Reading a nanobody interface on a SiaC family protein

The surface this nanobody covers is mostly helical, with hydrophobic and charged side chains lying side by side. It belongs to a SiaC family regulatory phosphoprotein domain-containing protein from the Bacteroidota/Chlorobiota group, and the sequence may represent just one domain. All structures and binding outcomes here come from computer prediction, with nothing measured in an experiment.

Target: MEVIKIIGTDDTPSVTLDAQNEIFEISGRSLPEDVAAFYEPILDWLDRYAEEPNEKTVFNFKLVYFNTASSKLILDILLKLEEMHEDDKEILIRWHFPEDDEDMEEAGEEYADIVEVPFEQVSYSLD

Starting nanobody: QVKLEESGGGLVQAGGSLRLSCAASGRTKSIFEMGWFRQTPGKERELVAAIIVLFKETHYADSVKGRFTISRDNAKSTVYLQMNSLKPEDTAVYYCAAEGLSKDDYYWGPGTQVTVSS

Predicted starting complex, target first:
Amino acid sequence: MEVIKIIGTDDTPSVTLDAQNEIFEISGRSLPEDVAAFYEPILDWLDRYAEEPNEKTVFNFKLVYFNTASSKLILDILLKLEEMHEDDKEILIRWHFPEDDEDMEEAGEEYADIVEVPFEQVSYSLD
Amino acid sequence: QVKLEESGGGLVQAGGSLRLSCAASGRTKSIFEMGWFRQTPGKERELVAAIIVLFKETHYADSVKGRFTISRDNAKSTVYLQMNSLKPEDTAVYYCAAEGLSKDDYYWGPGTQVTVSS
């Protein structure tokens, strides 16, 4: 399985998808100019991963901001993970939010209400 | 595949109220946005109100602002259109619509007639 490593910018998240080392993380800010083009390789990677996923996948979201267009692609990611869970793979979504960010905390709660995958919300300090 | 079914249409006097419901069934988790359009004979369908499933953002046509309210029941995959202070100009077939995650995933209900008499 190839490794995806995308270095984030002020407007695009950092992404690491590495099945062998068990790293699945999207972090930072998501407001790319072409949201579909940014997320397409991630969604394609997940489709290939789903053919033979690891026994356990912990997928981490550590976003500090995302726009409405990105929220649609994040939901698409979550539903692909749910399909793996429905096929008896162990999937855990870890939604990290800054401890004083009520909007990011609420966003995690709304996604958790939609998907039927183990979903854990974790606060962290920005300092 | 998503199926949409409207209900709540009918005949009402000007100034009255109606509540439309749209129940979605099938792969409803992939629905990103739902809304209501209306059409009078000889005209194109026009947007009335829409709600984005996440964050509950709403949008209304100028002609209905302050009179119509769109809302959603998360547990039932159902959207409502509360129509108050109805005018004869609101007479139309009202269609529920849903947009899925893919660019071509648009779904329509069969429509329900709303008639507002003077």
């Amino acid at each position: 399985m190839e490794v995806i490593k995308i270095i984030g910018t002020d407007d695009t998240p950092s992404v690491t998808l590495d099945a062998q080392n068990e790293i699945f993380e999207i972090s930072g800010r998501s407001l790319p100019e072409d949201v579909a083009a940014f997320y397409e390789p991630i969604l394609d990677w997940l489709d290939r991963y789903a053919e033979e996923p690891n026994e356990k996948t912990v997928f981490n979201f550590k976003l500090v901001y995302f726009n409405t267009a990105s929220s649609k692609l994040i939901l698409d990611i979550l539903l692909k993970l749910e399909e793996m869970h429905e096929d008896d793979k162990e999937i855990l979504i870890r939604w990290h939010f800054p401890e004083d960010d009520e909007d990011m905390e609420e966003a995690g709660e709304e996604y958790a209400d939609i998907v039927e995958v183990p979903f854990e919300q974790v606060s962290y300090s920005l300092d | 595949q998503v199926k949409l079914e409207e209900s709540g249409g009918g005949l009402v006097q000007a100034g009255g109220s109606l509540r439309l419901s749209c129940a979605a069934s099938g792969r409803t988790k992939s629905i990103f946005e739902m809304g209501w359009f209306r059409q009078t004979p000889g005209k194109e369908r026009e947007l009335v109100a829409a709600i984005i499933v996440l964050f509950k953002e709403t949008h209304y046509a100028d002609s209905v602002k302050g009179r119509f309210t769109i809302s959603r029941d998360n547990a039932k995959s159902t959207v409502y259109l509360q129509m108050n202070s109805l005018k004869p100009e609101d007479t139309a077939v009202y269609y529920c619509a849903a947009e899925g995650l893919s660019k071509d995933d648009y779904y329509w209900g069969p429509g329900t007639q709303v008639t507002v008499s003077s």

Numbering is sequential along each chain and follows no antibody scheme. Mutations are always in the nanobody, and each candidate is built on and compared with the incumbent, the best design so far.

Q: How does F32L in CDR1 fare?

A: It ranks worse. F32 rests against target K72, and the leucine version has no reliable binding pose. A flat ring may cover the lysine's hydrocarbon stem better than a branched chain.

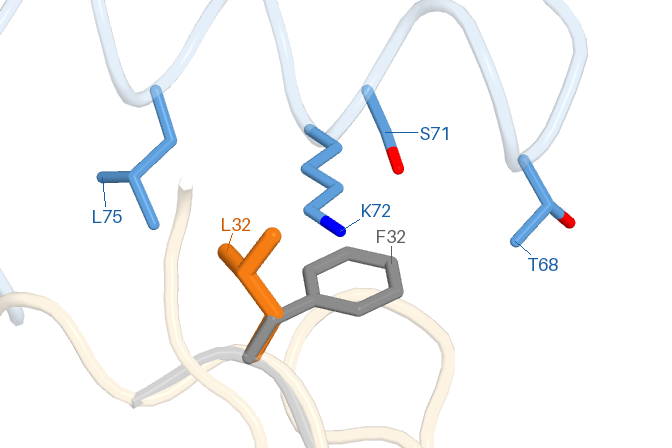
F32L, overlaid on the earlier pose near target T68, S71, K72 and L75, with the old side chain gray, the new one orange and target residues blue. Each close-up shows one of several predicted models, with close polar atoms joined by dashes; the text goes by what most predictions agree on, which may be fewer bonds.

Q: What happens with L54K+E57T in CDR2?

A: The pair is predicted to destabilize the complex. L54 lies against target S71, E110 and Y111, while E57 only grazes target T68. The candidate cannot be placed with confidence. Burying a charge at 54 could be costly, but the mutations' effects cannot be separated.

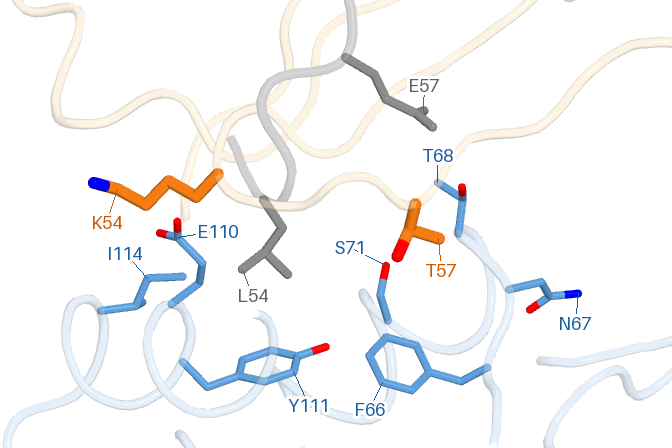
L54K+E57T near target T68, S71, E110 and Y111.

Q: What does K29L in CDR1 do?

A: The candidate is predicted to bind more weakly. K29 touches target L79 and forms salt bridges with target E82 and E116. Leucine cannot pair with acids, which may explain why the pose becomes uncertain.

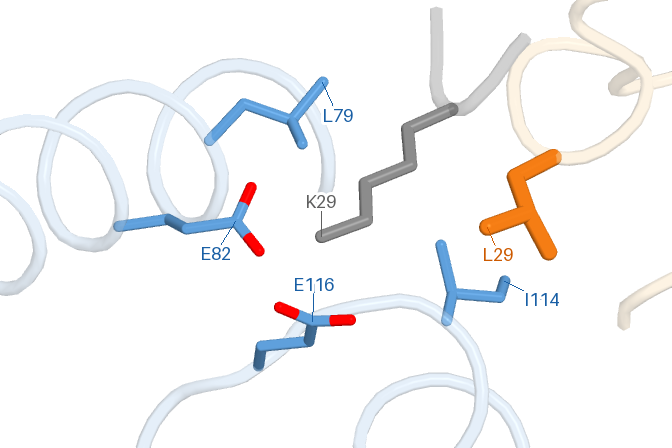
K29L beside target L79, E82 and E116.

Q: And L101F in CDR3?

A: This ranks worse. L101 nestles against target K72, L75 and D76. Phenylalanine is also hydrophobic but yields no dependable pose, suggesting that its ring is too bulky here.

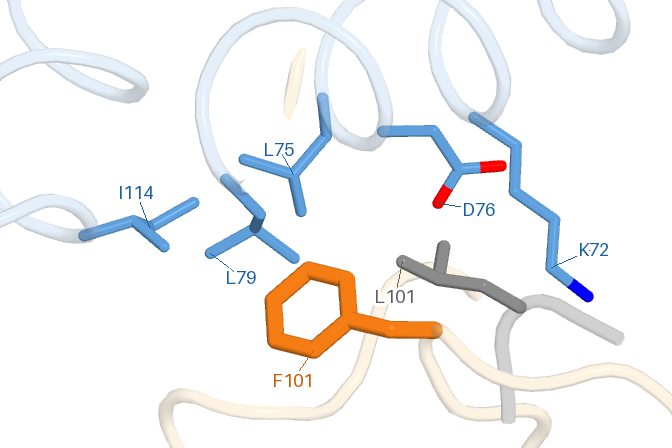
L101F among target K72, L75, D76 and L79.

Q: How does E99L+L101K in CDR3 compare?

A: Weaker binding is predicted, with no clear pose. One mutation removes the salt bridge from E99 to target K72, and the other puts a charge where leucine meets target L75. Either or both could be responsible.

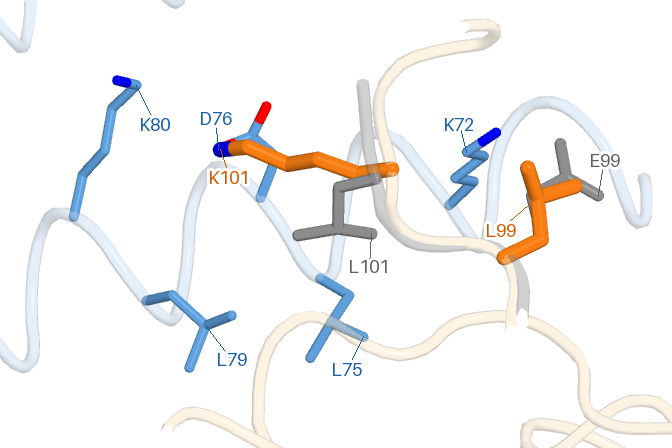
E99L+L101K, overlaid on the earlier pose near target K72, L75 and D76.

Q: What about F32D in CDR1?

A: It is predicted to destabilize the complex. Aspartate could in principle pair with target K72, yet no convincing pose emerges. Together with F32L, this suggests that the aromatic face matters more here than an opposite charge.

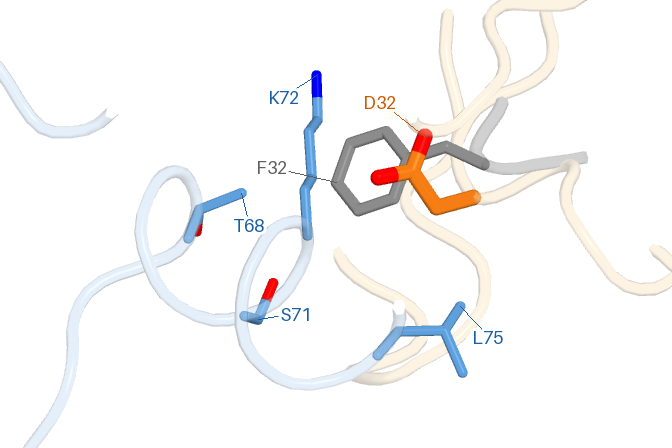
F32D near target S71, K72 and L75.

Q: Where does F55T in CDR2 land?

A: It ranks worse than the incumbent. F55 covers target A107, E110 and the loop residue F66. Small, polar threonine probably cannot span that patch, and the pose is left in doubt.

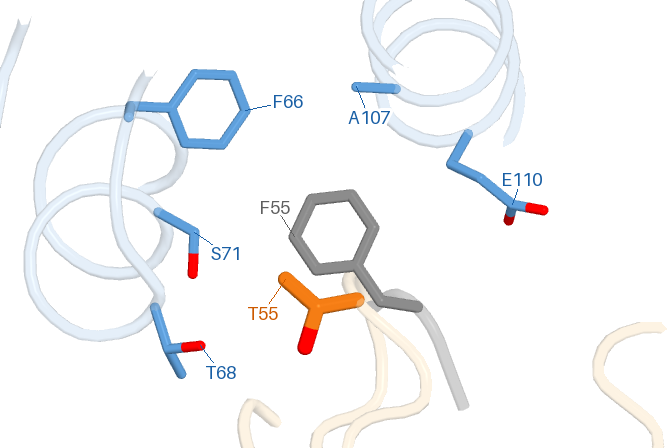
F55T near target F66, A107 and E110.

Q: What comes of S30Y+S102A, in CDR1 and CDR3?

A: The pair ranks better and is carried forward. S30 only brushes target L79, whereas Y30 lies against it and hydrogen bonds to target E83. Nanobody F55 also picks up target Y111. Position 102 makes no lasting contact as serine or alanine. Tyrosine's ring and hydroxyl offer a plausible explanation, though neither mutation is tried alone.

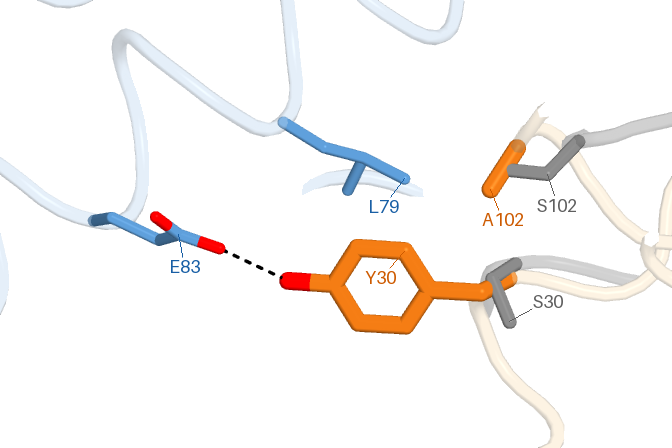
S30Y+S102A, with target L79 and E83 drawn.

Q: How does I52S in CDR2 turn out?

A: It ranks far worse. I52 leans on target T68, and serine gives no trustworthy pose. That modest contact hardly explains so large a drop, so isoleucine may also support the loop's shape.

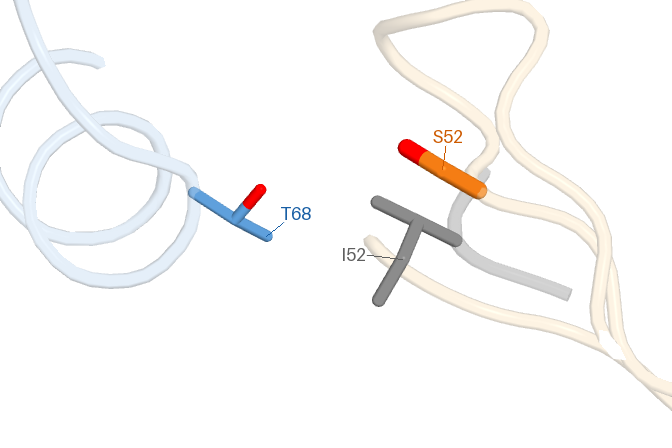
I52S beside target T68.

Q: What is the effect of K29M in CDR1?

A: The candidate is predicted to bind far more weakly, and its placement is uncertain. Methionine approximates lysine's length and could still touch target L79, but it cannot form salt bridges with target E82 and E116. Charge appears to be the missing ingredient.

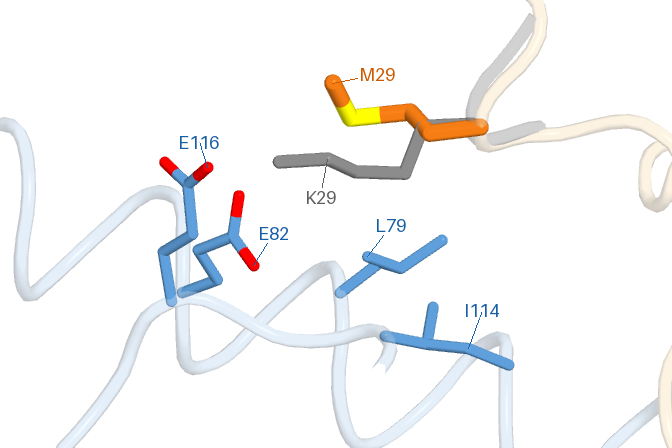
K29M, overlaid on the earlier pose near target L79, E82 and E116.

Q: How does L101V in CDR3 perform?

A: It is predicted to stabilize the complex greatly and joins the incumbent. Valine keeps leucine's contacts with target L75 and D76 while trading K72 for L79. Elsewhere, nanobody R27 gains a salt bridge with target E83, and F55 loses target Y111. A compact side chain may let the nanobody settle more comfortably, consistent with the poorer result for phenylalanine.

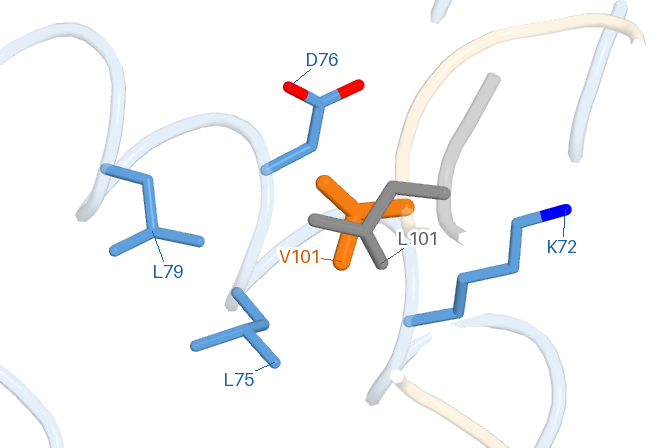
L101V among target K72, L75, D76 and L79.

Q: What follows from F55Y+E99G, in CDR2 and CDR3?

A: The pair ranks far worse, with no reliable pose. Tyrosine adds a hydroxyl to the ring that meets target F66, A107 and E110, while glycine removes the salt bridge to target K72 and may loosen CDR3. Neither can be singled out.

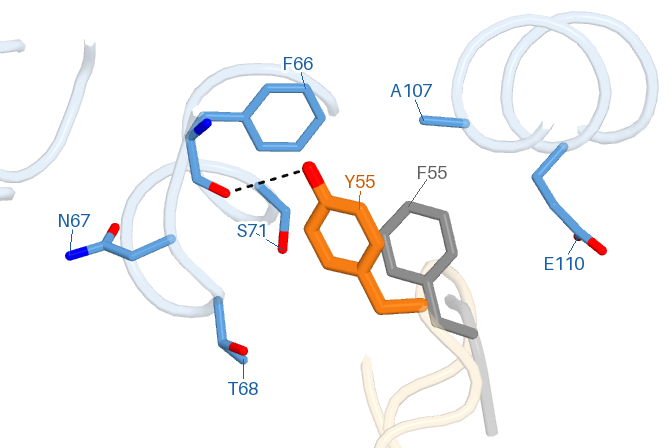
F55Y near target F66, A107 and E110.

Q: What does E57K in CDR2 bring?

A: The candidate is predicted to bind more tightly and becomes the incumbent. E57 by now both presses on target T68 and hydrogen bonds to it, and K57 keeps only the hydrogen bond. Nanobody F55 gains a backbone hydrogen bond to target E110. Lysine forms no salt bridge, so the gain may reflect a small loop adjustment or less repulsion from this acidic target.

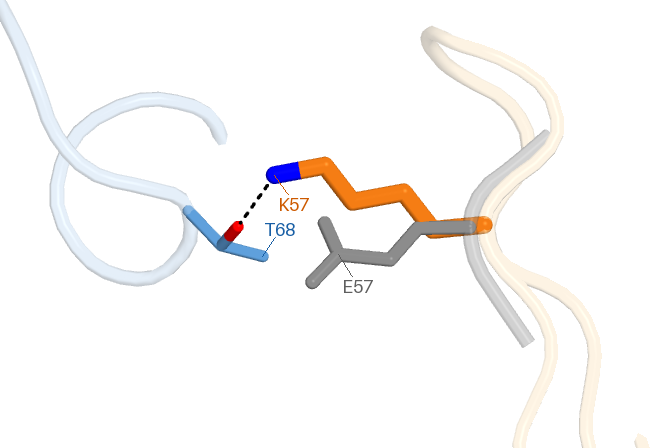
E57K beside target T68.

Q: And Y30R in CDR1?

A: It ranks worse. Y30 lies across target L79 and E83 and hydrogen bonds to the latter. Arginine forms salt bridges with target D76 and E83 but gives up that packing. Exposed charge pairs compete with water and apparently do not repay the loss of the ring.

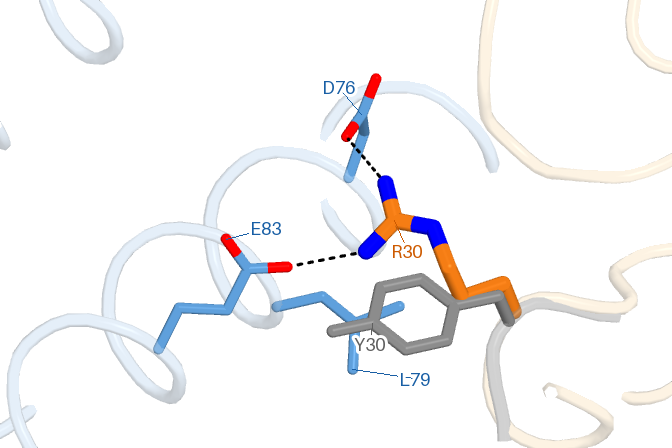
Y30R near target D76, L79 and E83.

Q: How does K29L fare on the present incumbent?

A: Far weaker binding is predicted. K29 now pairs with target E82 and E86, and leucine again leaves the pose unresolved. Although E86 has replaced E116 as a partner, the positive charge still seems necessary.

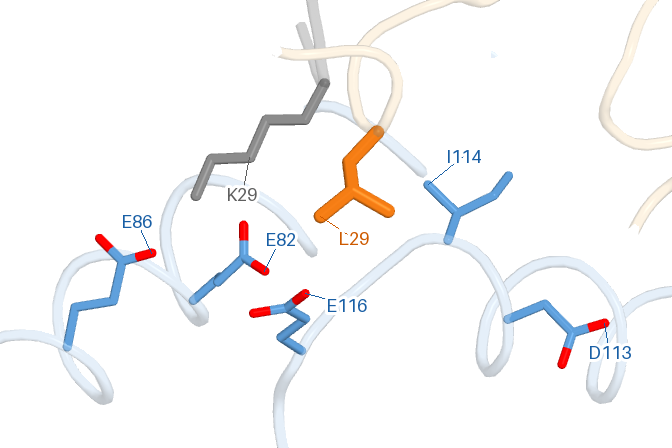
K29L near target E82, E86 and E116.

Q: What about F32L on this background?

A: It ranks far worse. F32 still rests on target K72, and no secure pose is found with leucine. The mutations adopted elsewhere do not appear to make the ring dispensable.

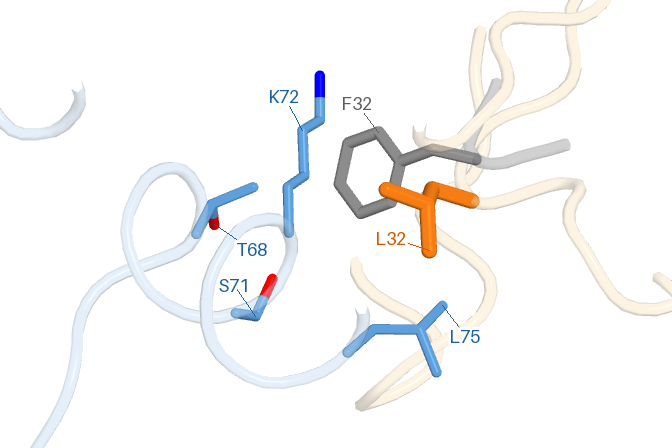
F32L near target T68, S71, K72 and L75.

The best design overall carries S30Y+E57K+L101V+S102A. It ranks far better than the starting nanobody, and its interface is predicted with confidence.

Final nanobody: QVKLEESGGGLVQAGGSLRLSCAASGRTKYIFEMGWFRQTPGKERELVAAIIVLFKKTHYADSVKGRFTISRDNAKSTVYLQMNSLKPEDTAVYYCAAEGVAKDDYYWGPGTQVTVSS

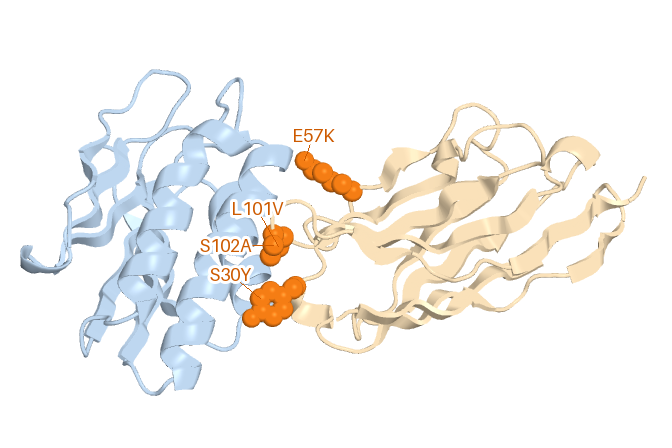
The whole final complex, with the target pale blue, the nanobody pale orange and side chains that differ from the start as orange spheres.

Against this target, the predictions favor positive charge facing the acids E82, E83 and E86, supplied by nanobody K29 and R27. Beside them, they favor tyrosine at 30, covering target L79 and hydrogen bonding to E83. Target K72 is best met by an aromatic ring at 32, with the acid at 99 retained, although 99 is never changed alone. Position 101 suits a compact hydrophobic side chain against target L75, D76 and L79.

In CDR2, the predictions favor isoleucine at 52, phenylalanine at 55 over target F66, A107 and E110, and lysine at 57 near target T68. Leucine at 54 meets target E110, Y111 and I114, though its role is never isolated. They argue against neutralizing 29, enlarging 101, putting small polar residues at 52 or 55, and trading the rings at 30 or 32 for charges, even where a salt bridge looks available.